Mutating an antibody Fv against Ycf54

Target, Ycf54: MDTPKCLTTYYFILASSDFLLVTEPVEEILRERVQHYRRIKKSTNFWLIRSPKFMESNQLVDLRGKVSKDCSAVVSLDKSFITWLKLRLNNVAVGSFVAPTDDITSPLASNFMV

Starting Fv, numbered sequentially along each chain: VH: QVQLQESGPGLVKPSETLSLTCTVSGFSVSYSNWHWVRQAPGKGLEWLGVIDPDGDSLYNTPFTSRLTISVDTSKNQFSLKLSSVTAADTAVYYCARQRYSYLDHWGQGTLVTVSS VL: EIVLTQSPDFQSVTPKEKVTITCRASQSVGTYLHWYQQKPDQSPKLLIKHASILHSGIPSRFSGSGSGTDFTLTINSLEAEDAATYYCQQTLFDPITFGQGTKLEIK

In silico complex, binder last:
């Protein structure tokens, strides 16, 4: 059964992995948000991605030139949540992309090897 | 060395607009997020809001209809406007720099009195 | 909105004593809890960031501990210049909130 292909806009913050994982460990913010969402019975709509593959896209070529090679992102369908994170954290890059496309077939894919 | 200095009128009439400017020296406003915090006489600290260099802002809930925070990168300043003031808005107003999630530099504060 | 409740509201203390101030959050804020000192007629000054990390230039007699909902600021050997009001602040949830303050005075 074929489903209609839906293009979805994804919003993100982006910074060096050292900043997001060590200096301002965003995982703690996200962990507390997951627990809060569980208490109010809301589905999680944000994801932390090490070395996001979407950064290889032509949609993001300008941003790719402005960031370090070892980046991590927090991605969400909720623009307001991403804006809030931007305001909480200093000097993170923000952006959006549309997926799935030929250029970005998997919006949450990572280049990070376990 | 980062320094922040609040400036503006110390006396504002009820129903008018309170307007303050924070002048930043030793650091570019483009590289951080900037906060306003106030303190009524004898009371605790009250967070008003934050702005980033792109002009995105978030305001504390009671102030969403009356508060505007703006940034002027050419003057290295950011500003506060609070409309329709009452005596309850009498306070010392502080500007502050955000580092990560905390406020590591504060201005000296300026007292604004709302009175006829 | 996260309510931060400090204890005590006021304490009269003797120099050289150990002083403990607590901050309790209405729900978990992880380690996104910071402490500020405000001396009379001065602006607030950052003391402790992320519950337990001493800010640059702050004397080592100050320390912080805790995570989640219960946090403590400790002054191990109080000095006269430590007479001030102390505030905790959470930055995990919007809006950013402060505790009501704890005032320390010297006996």
């Amino acid at each position: 059964m074929d489903t209609p292909k839906c293009l979805t806009t994804y919003y993100f913050i982006l910074a060096s992995s050292d900043f997001l994982l060590v200096t301002e460990p965003v995982e703690e913010i996200l962990r507390e948000r997951v627990q809060h969402y569980r208490r109010i019975k809301k589905s999680t709509n944000f994801w932390l991605i090490r070395s996001p593959k979407f950064m290889e896209s032509n949609q993001l070529v300008d941003l790719r030139g402005k960031v370090s090679k070892d980046c991590s992102a927090v991605v969400s369908l909720d623009k307001s949540f991403i804006t809030w994170l931007k305001l909480r954290l200093n000097n993170v890059a923000v952006g959006s992309f549309v997926a799935p496309t030929d250029d970005i077939t998997s919006p949450l894919a990572s280049n990070f090897m376990v | 060395q980062v320094q922040l200095q609040e400036s503006g009128p110390g006396l504002v009439k009820p129903s008018e607009t309170l307007s303050l400017t924070c002048t930043v020296s030793g650091f570019s406003v483009s590289y951080s997020n900037w906060h306003w915090v106030r303190q009524a006489p004898g009371k605790g600290l009250e967070w008003l809001g934050v702005i980033d260099p792109d002009g995105d802002s978030l305001y504390n809930t009671p102030f969403t209809s009356r508060l505007t925070i703006s940034v002027d990168t050419s003057k290295n300043q950011f500003s506060l406007k609070l409309s329709s003031v009452t005596a309850a808005d009498t306070a010392v107003y502080y500007c502050a720099r955000q580092r990560y999630s905390y406020l590591d530099h504060w201005g000296q504060g300026t007292l604004v009195t709302v009175s006829s | 909105e996260i309510v931060l409740t400090q204890s005590p509201d006021f304490q009269s203390v003797t120099p050289k004593e150990k002083v403990t101030i607590t901050c309790r959050a209405s729900q978990s804020v992880g380690t996104y809890l910071h402490w500020y000192q405000q001396k009379p007629d001065q602006s607030p000054k950052l003391l402790i960031k992320h519950a337990s990390i001493l800010h640059s230039g702050i004397p080592s007699r100050f320390s912080g501990s805790g995570s989640g909902t219960d946090f403590t600021l400790t002054i191990n050997s109080l000095e006269a210049e430590d007479a001030a009001t102390y505030y905790c602040q959470q930055t995990l949830f919007d809006p950013i909130t402060f505790g009501q303050g704890t005032k320390l005075e010297i006996k």

All structures and effects on binding described here are computed estimates, not measurements.

1. VL Asp94Val replaced a CDR-L3 aspartate that rested against target Trp84. As a variant of the starting design, it was predicted to be a weaker binder, so the start remained the running best. The mutant could not be placed reliably on the target, which left the cause unclear.

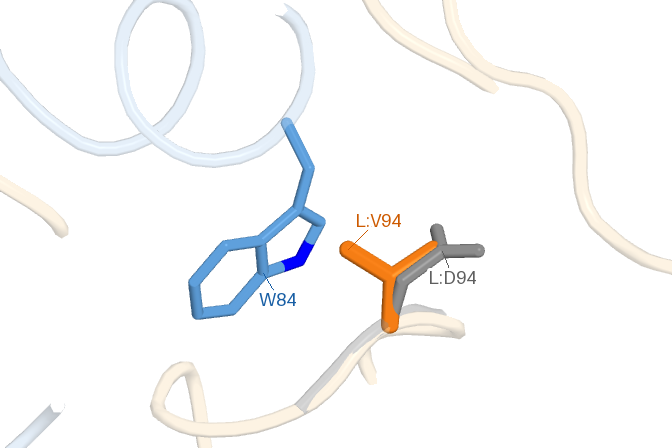
VL Asp94Val beside target Trp84, with the old side chain in gray, the new one in orange and the target in blue. Only one of the repeated predictions is pictured each time, with dashes for its possible hydrogen bonds; a bond that most other predictions lack is treated as absent in the text.

2. VH Asp54Gly removed a CDR-H2 side chain that formed a salt bridge with target Lys86. The mutant showed essentially unchanged predicted binding and was not kept. Glycine made no stable contact, but VH Asp56 now leaned on that lysine, so neighboring aspartates may have covered the loss.

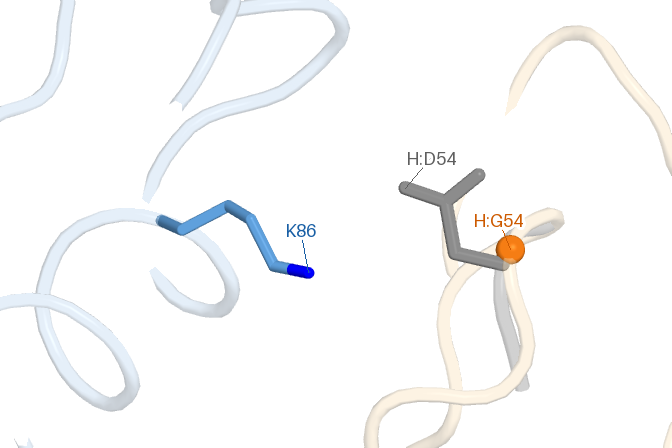
VH Asp54Gly beside target Lys86.

3. VH Ser32Asp put an acid in CDR-H1, where serine grazed target Asn90 and Asn91. With this mutation, binding was expected to stay about the same, and serine remained. The aspartate hydrogen-bonded to target Asn90, and VL Gln27 to target Arg39. Such polar bonds may only repay the cost of displacing water.

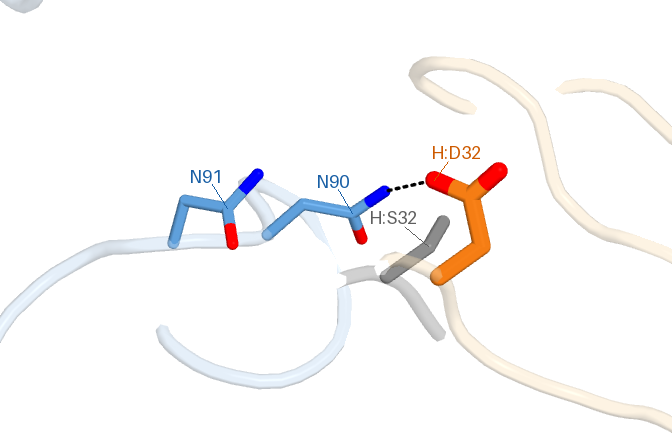
VH Ser32Asp with target Asn90 and Asn91.

4. VH Ser57Thr added a methyl group to a CDR-H2 residue that just reached target Leu87. Predicted binding resembled that of the running best, which stood. Threonine's contact was equally faint, suggesting a peripheral position, although VL Gln27 again bonded to target Arg39.

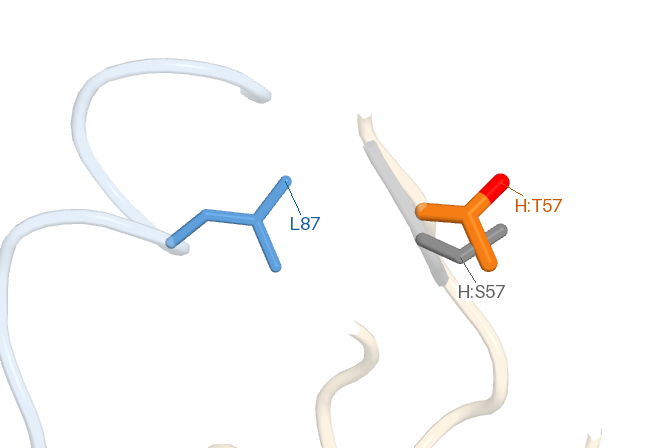
VH Ser57Thr near target Leu87.

5. VL Leu92Arg put a positive charge in CDR-L3, where leucine lay against Ile29 and Glu32 of a target helix. The mutant was modelled as a weaker binder and was dropped. Arginine kept those contacts, reached target Glu28 and hydrogen-bonded to its backbone. VL Tyr32 also met target Pro25, and VL Asp94 formed a salt bridge with target Arg88. These gains do not explain the decline, though partly burying a polar group beside an isoleucine may have been costly.

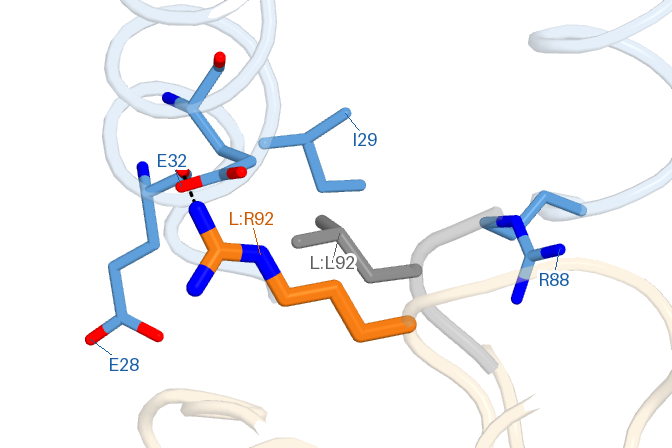
VL Leu92Arg among target Glu28, Ile29, Glu32 and Arg88.

6. VH Val50Trp enlarged a CDR-H2 residue that lightly touched target Leu87. The mutant showed greatly reduced predicted binding and was discarded. No dependable bound arrangement emerged, so crowding by the bulky indole ring is only a plausible guess.

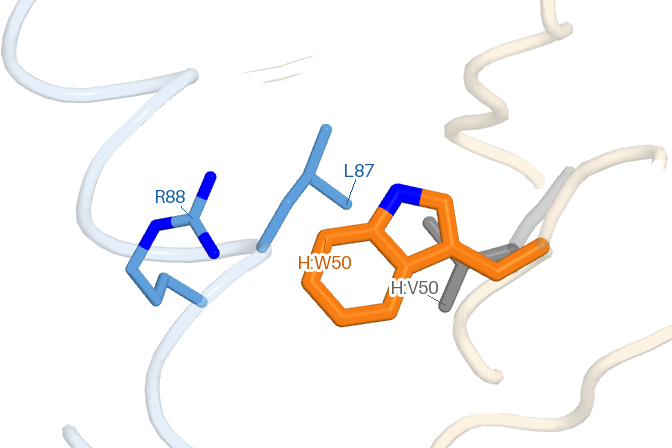
VH Val50Trp with target Leu87 and Arg88.

7. VL Thr31Val exchanged a hydroxyl for a methyl in CDR-L1, where threonine sat against target Glu28 and hydrogen-bonded to it through side chain and backbone. With valine introduced, binding was expected to hold about level, and threonine stayed. Valine had no lasting contact, and the bonds from VH Gln98 to target Asn90 and from VL Tyr32 to target Glu24 disappeared. VH Ser101 newly touched target Arg88, but the contacts do not clearly explain why the losses mattered so little.

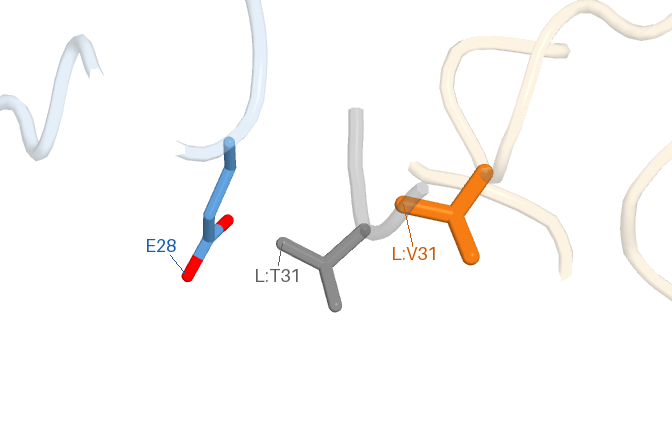
VL Thr31Val beside target Glu28.

8. VH Leu58Asp placed a charge in CDR-H2, where leucine brushed target Trp84 and Leu87. Computed binding was similar to that of the running best, so leucine was retained. Aspartate kept only the light touch on target Leu87. There was probably little hydrophobic contact here to lose.

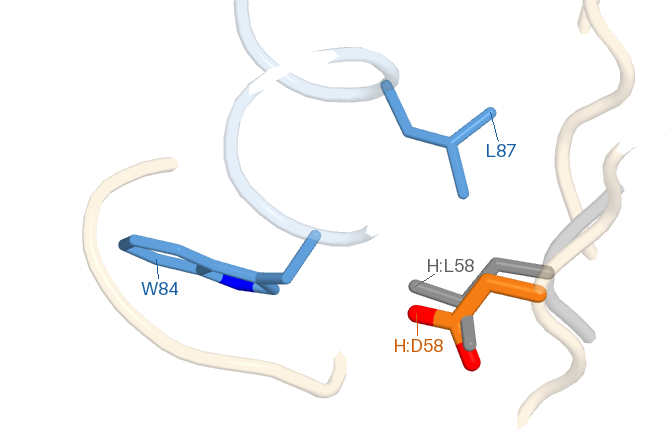
VH Leu58Asp with target Trp84 and Leu87.

9. VL Thr91Val exchanged a hydroxyl for a methyl in CDR-L3, at a residue whose backbone hydrogen-bonded to target Arg88. The mutant was predicted to be a far stronger binder and became the running best. Valine kept that bond, and the gains appeared on the other chain: VH Asn33 bonded to the backbone of target Lys86, VH Asp56 settled against the same lysine, and VH Ser101 bonded to target Glu24. A nonpolar side chain of similar shape may have seated the surrounding loops better.

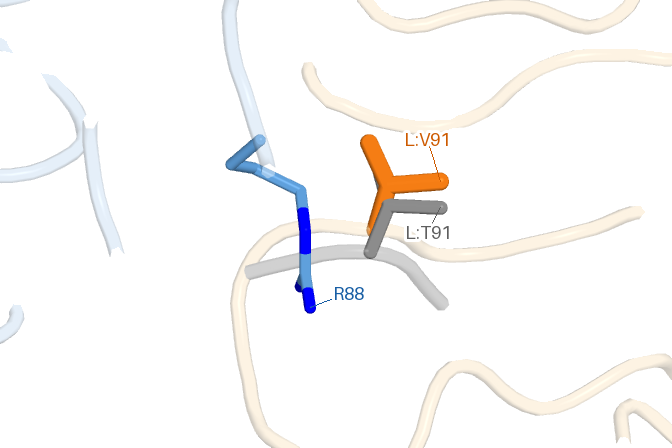
VL Thr91Val beside target Arg88.

10. VH Tyr102Phe removed the hydroxyl from a CDR-H3 tyrosine that skimmed target Glu24. The mutant showed reduced predicted binding and was set aside. Phenylalanine made no consistent contact. Although VL Tyr32 gained contact with target Arg88, VH Asn33 lost its bond to target Lys86, VH Asp56 its packing there, and VH Gln98 its bond to target Asn90. The hydroxyl may have helped organize the VH loops.

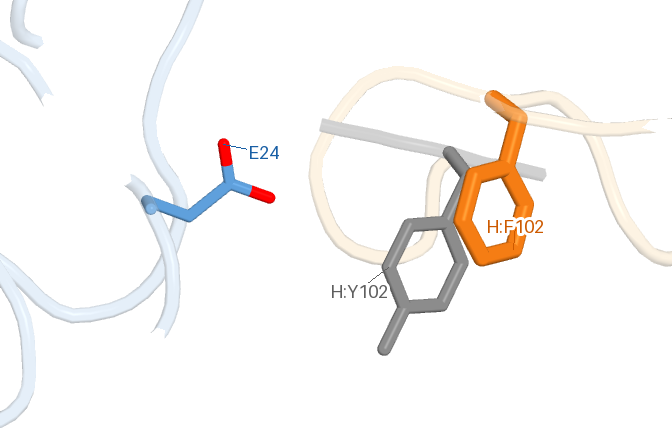
VH Tyr102Phe near target Glu24.

11. VL Phe93Gly removed a CDR-L3 ring that had lain against target Arg33 and His36 at the start but only grazed target Glu32 and Arg88 in the running best. Predicted binding surpassed that of the running best, and the mutation was carried forward. The backbones of VL Gly93 and Leu92 now bonded to target Arg88, while VL Leu92 reached target Glu28 and VH Tyr100 reached target Asn91. Glycine's flexibility probably let the loop fit around the arginine, outweighing losses that included the bond from VL Ser28 to target Glu32.

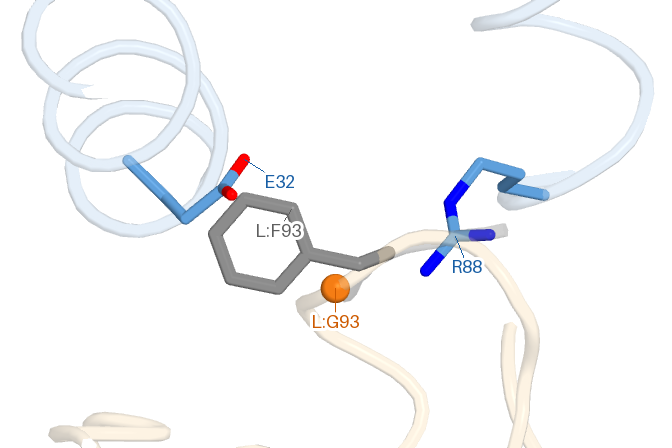
VL Phe93Gly with target Glu32 and Arg88.

12. VH Tyr100Phe took the hydroxyl off a CDR-H3 residue that nestled against target Phe19, Thr23, Glu24 and Asn91 and bonded through its backbone to target Asn90. With this change, binding was expected to stay about the same, and tyrosine was kept. Phenylalanine reproduced every contact, suggesting that the ring mattered more than its hydroxyl.

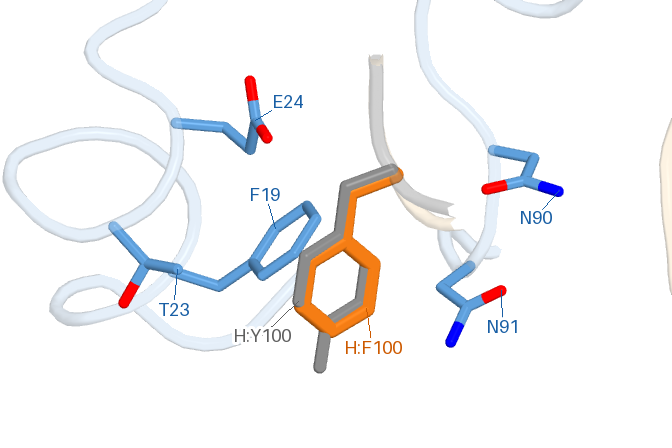
VH Tyr100Phe among target Phe19, Thr23, Glu24, Asn90 and Asn91.

13. VH Arg99Gly removed a long, charged side chain from a CDR-H3 position in marginal contact with target Asn90. The mutant was modelled as a stronger binder and became the running best. The glycine backbone hydrogen-bonded to that asparagine, while VH Tyr100 gave up a similar bond but kept its backbone-to-backbone link. The trade alone does not explain the gain; perhaps the loop could adopt a less strained shape.

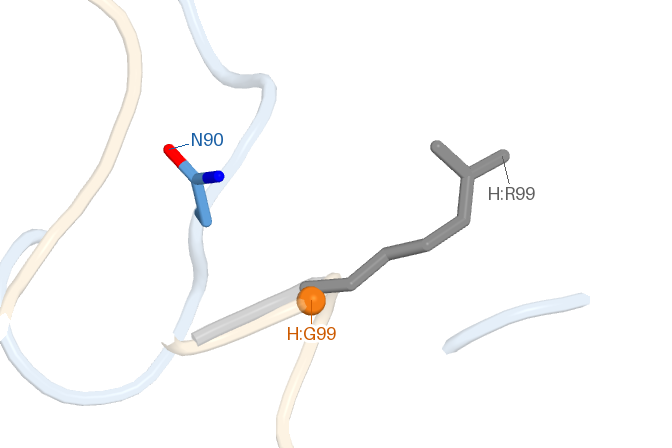
VH Arg99Gly beside target Asn90.

14. VL Tyr32Trp enlarged a CDR-L1 ring that hydrogen-bonded to target Glu24 and covered target Glu24, Pro25, Glu28 and Ile29. The mutant showed reduced predicted binding and was not adopted. Tryptophan kept the packing, reached target Leu89 and bonded to target Glu28 and the Pro25 backbone, while VH Asn33 met target Asn90. However, the bond to target Glu24 vanished, as did the backbone link between VH Tyr100 and target Asn90. Those lost bonds may have been worth more than the added surface.

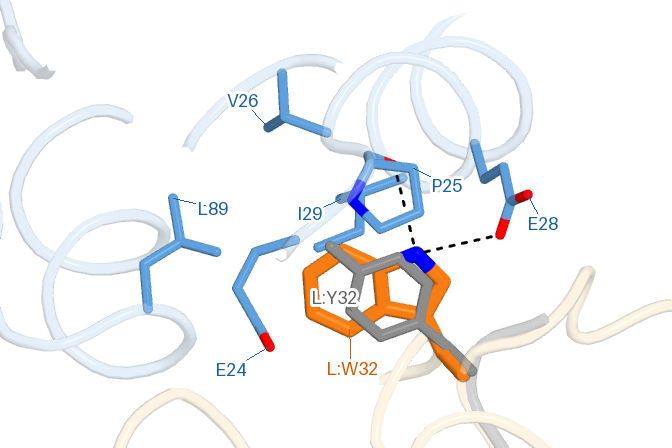
VL Tyr32Trp among target Glu24, Pro25, Val26, Glu28, Ile29 and Leu89.

15. VH Asn33His altered a CDR-H1 residue that hydrogen-bonded to the backbone of target Lys86 and Leu87. With histidine in place, binding was expected to change little, so asparagine stayed. Histidine preserved those bonds and pressed against target Leu87 and Asn90, while VH Val50 lost its packing on that leucine. The gain and loss may have cancelled.

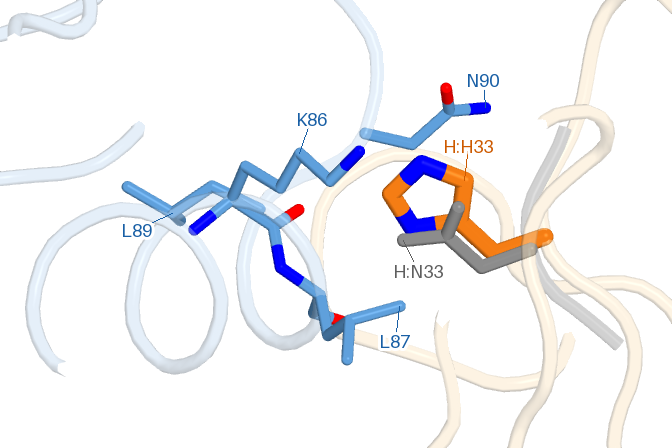
VH Asn33His with target Lys86, Leu87, Leu89 and Asn90.

16. VH Tyr100Arg substituted a flexible, charged side chain for the CDR-H3 ring lying against target Phe19, Thr23, Glu24 and Asn91. Predicted binding trailed far behind that of the running best, which was retained. Arginine touched only target Glu24, forming a salt bridge, and VH Ser32, Asn33 and Gln98 lost hydrogen bonds to the target. Since phenylalanine had been tolerated, this patch probably needed a broad aromatic face.

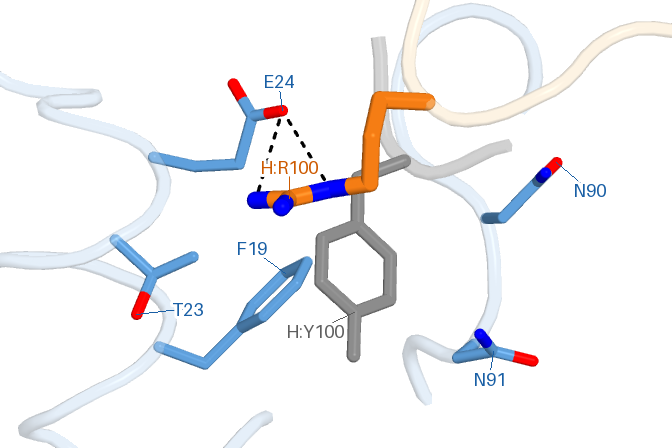
VH Tyr100Arg among target Phe19, Thr23, Glu24, Asn90 and Asn91.

17. VL Leu92His put a polar ring in CDR-L3, where leucine contacted target Glu28, Ile29 and Glu32 and bonded through its backbone to target Arg88. The mutant was predicted to be a far weaker binder and was rejected. Histidine held on to only target Ile29 and Glu32, while VL Tyr32 lost contact with target Glu28 and VL Asp94 lost its hydrogen bond to target Trp84. Together with the arginine mutant, this suggested that leucine's shape and nonpolar surface suited the site.

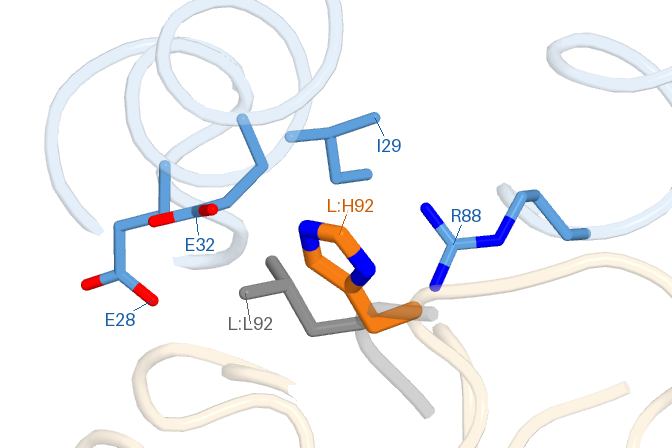
VL Leu92His among target Glu28, Ile29, Glu32 and Arg88.

The best design overall combined VH Arg99Gly with VL Thr91Val/Phe93Gly. It was predicted to bind far better than the start, with a confidently modelled interface.

Final sequence: VH: QVQLQESGPGLVKPSETLSLTCTVSGFSVSYSNWHWVRQAPGKGLEWLGVIDPDGDSLYNTPFTSRLTISVDTSKNQFSLKLSSVTAADTAVYYCARQGYSYLDHWGQGTLVTVSS VL: EIVLTQSPDFQSVTPKEKVTITCRASQSVGTYLHWYQQKPDQSPKLLIKHASILHSGIPSRFSGSGSGTDFTLTINSLEAEDAATYYCQQVLGDPITFGQGTKLEIK

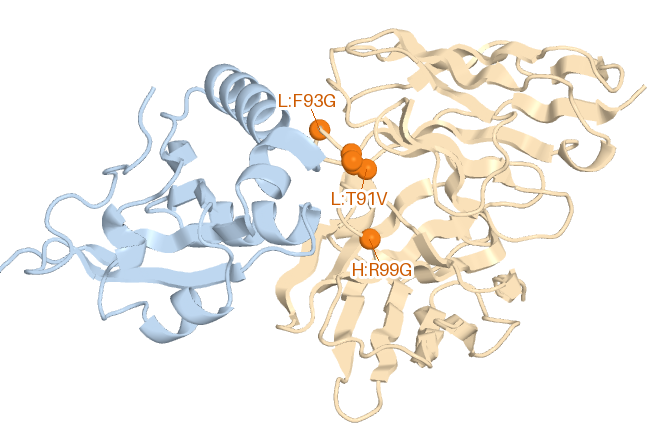
The whole final complex, with Ycf54 in pale blue, the Fv in pale orange and the side chains that differ from the start as orange spheres.

Against Ycf54, the predictions favor a binder whose loop backbones can reach target Arg88 and Asn90. VL Val91, Leu92 and Gly93 served the arginine, while VH Gln98, Gly99 and Tyr100 served the asparagine. Valine was preferred to threonine at VL 91, and glycine to the original large side chains at VL 93 and VH 99.

They also favor tyrosine or phenylalanine at VH 100 against target Phe19 and Thr23, leucine at VL 92 against target Ile29, and tyrosine at VL 32 bonding to target Glu24. VL Asp94 and VH Tyr102 appear worth keeping, as does a hydrogen-bonding side chain at VH 33. VH Asp52, Asp54 and Asp56 complemented target Lys86, although VH Asp54 was dispensable when tried.

The predictions argue against arginine or histidine at VL 92, arginine at VH 100, and tryptophan at VH 50 or VL 32. Even beside the target's glutamates, a positive charge was a poor substitute for a well-fitted leucine or aromatic ring.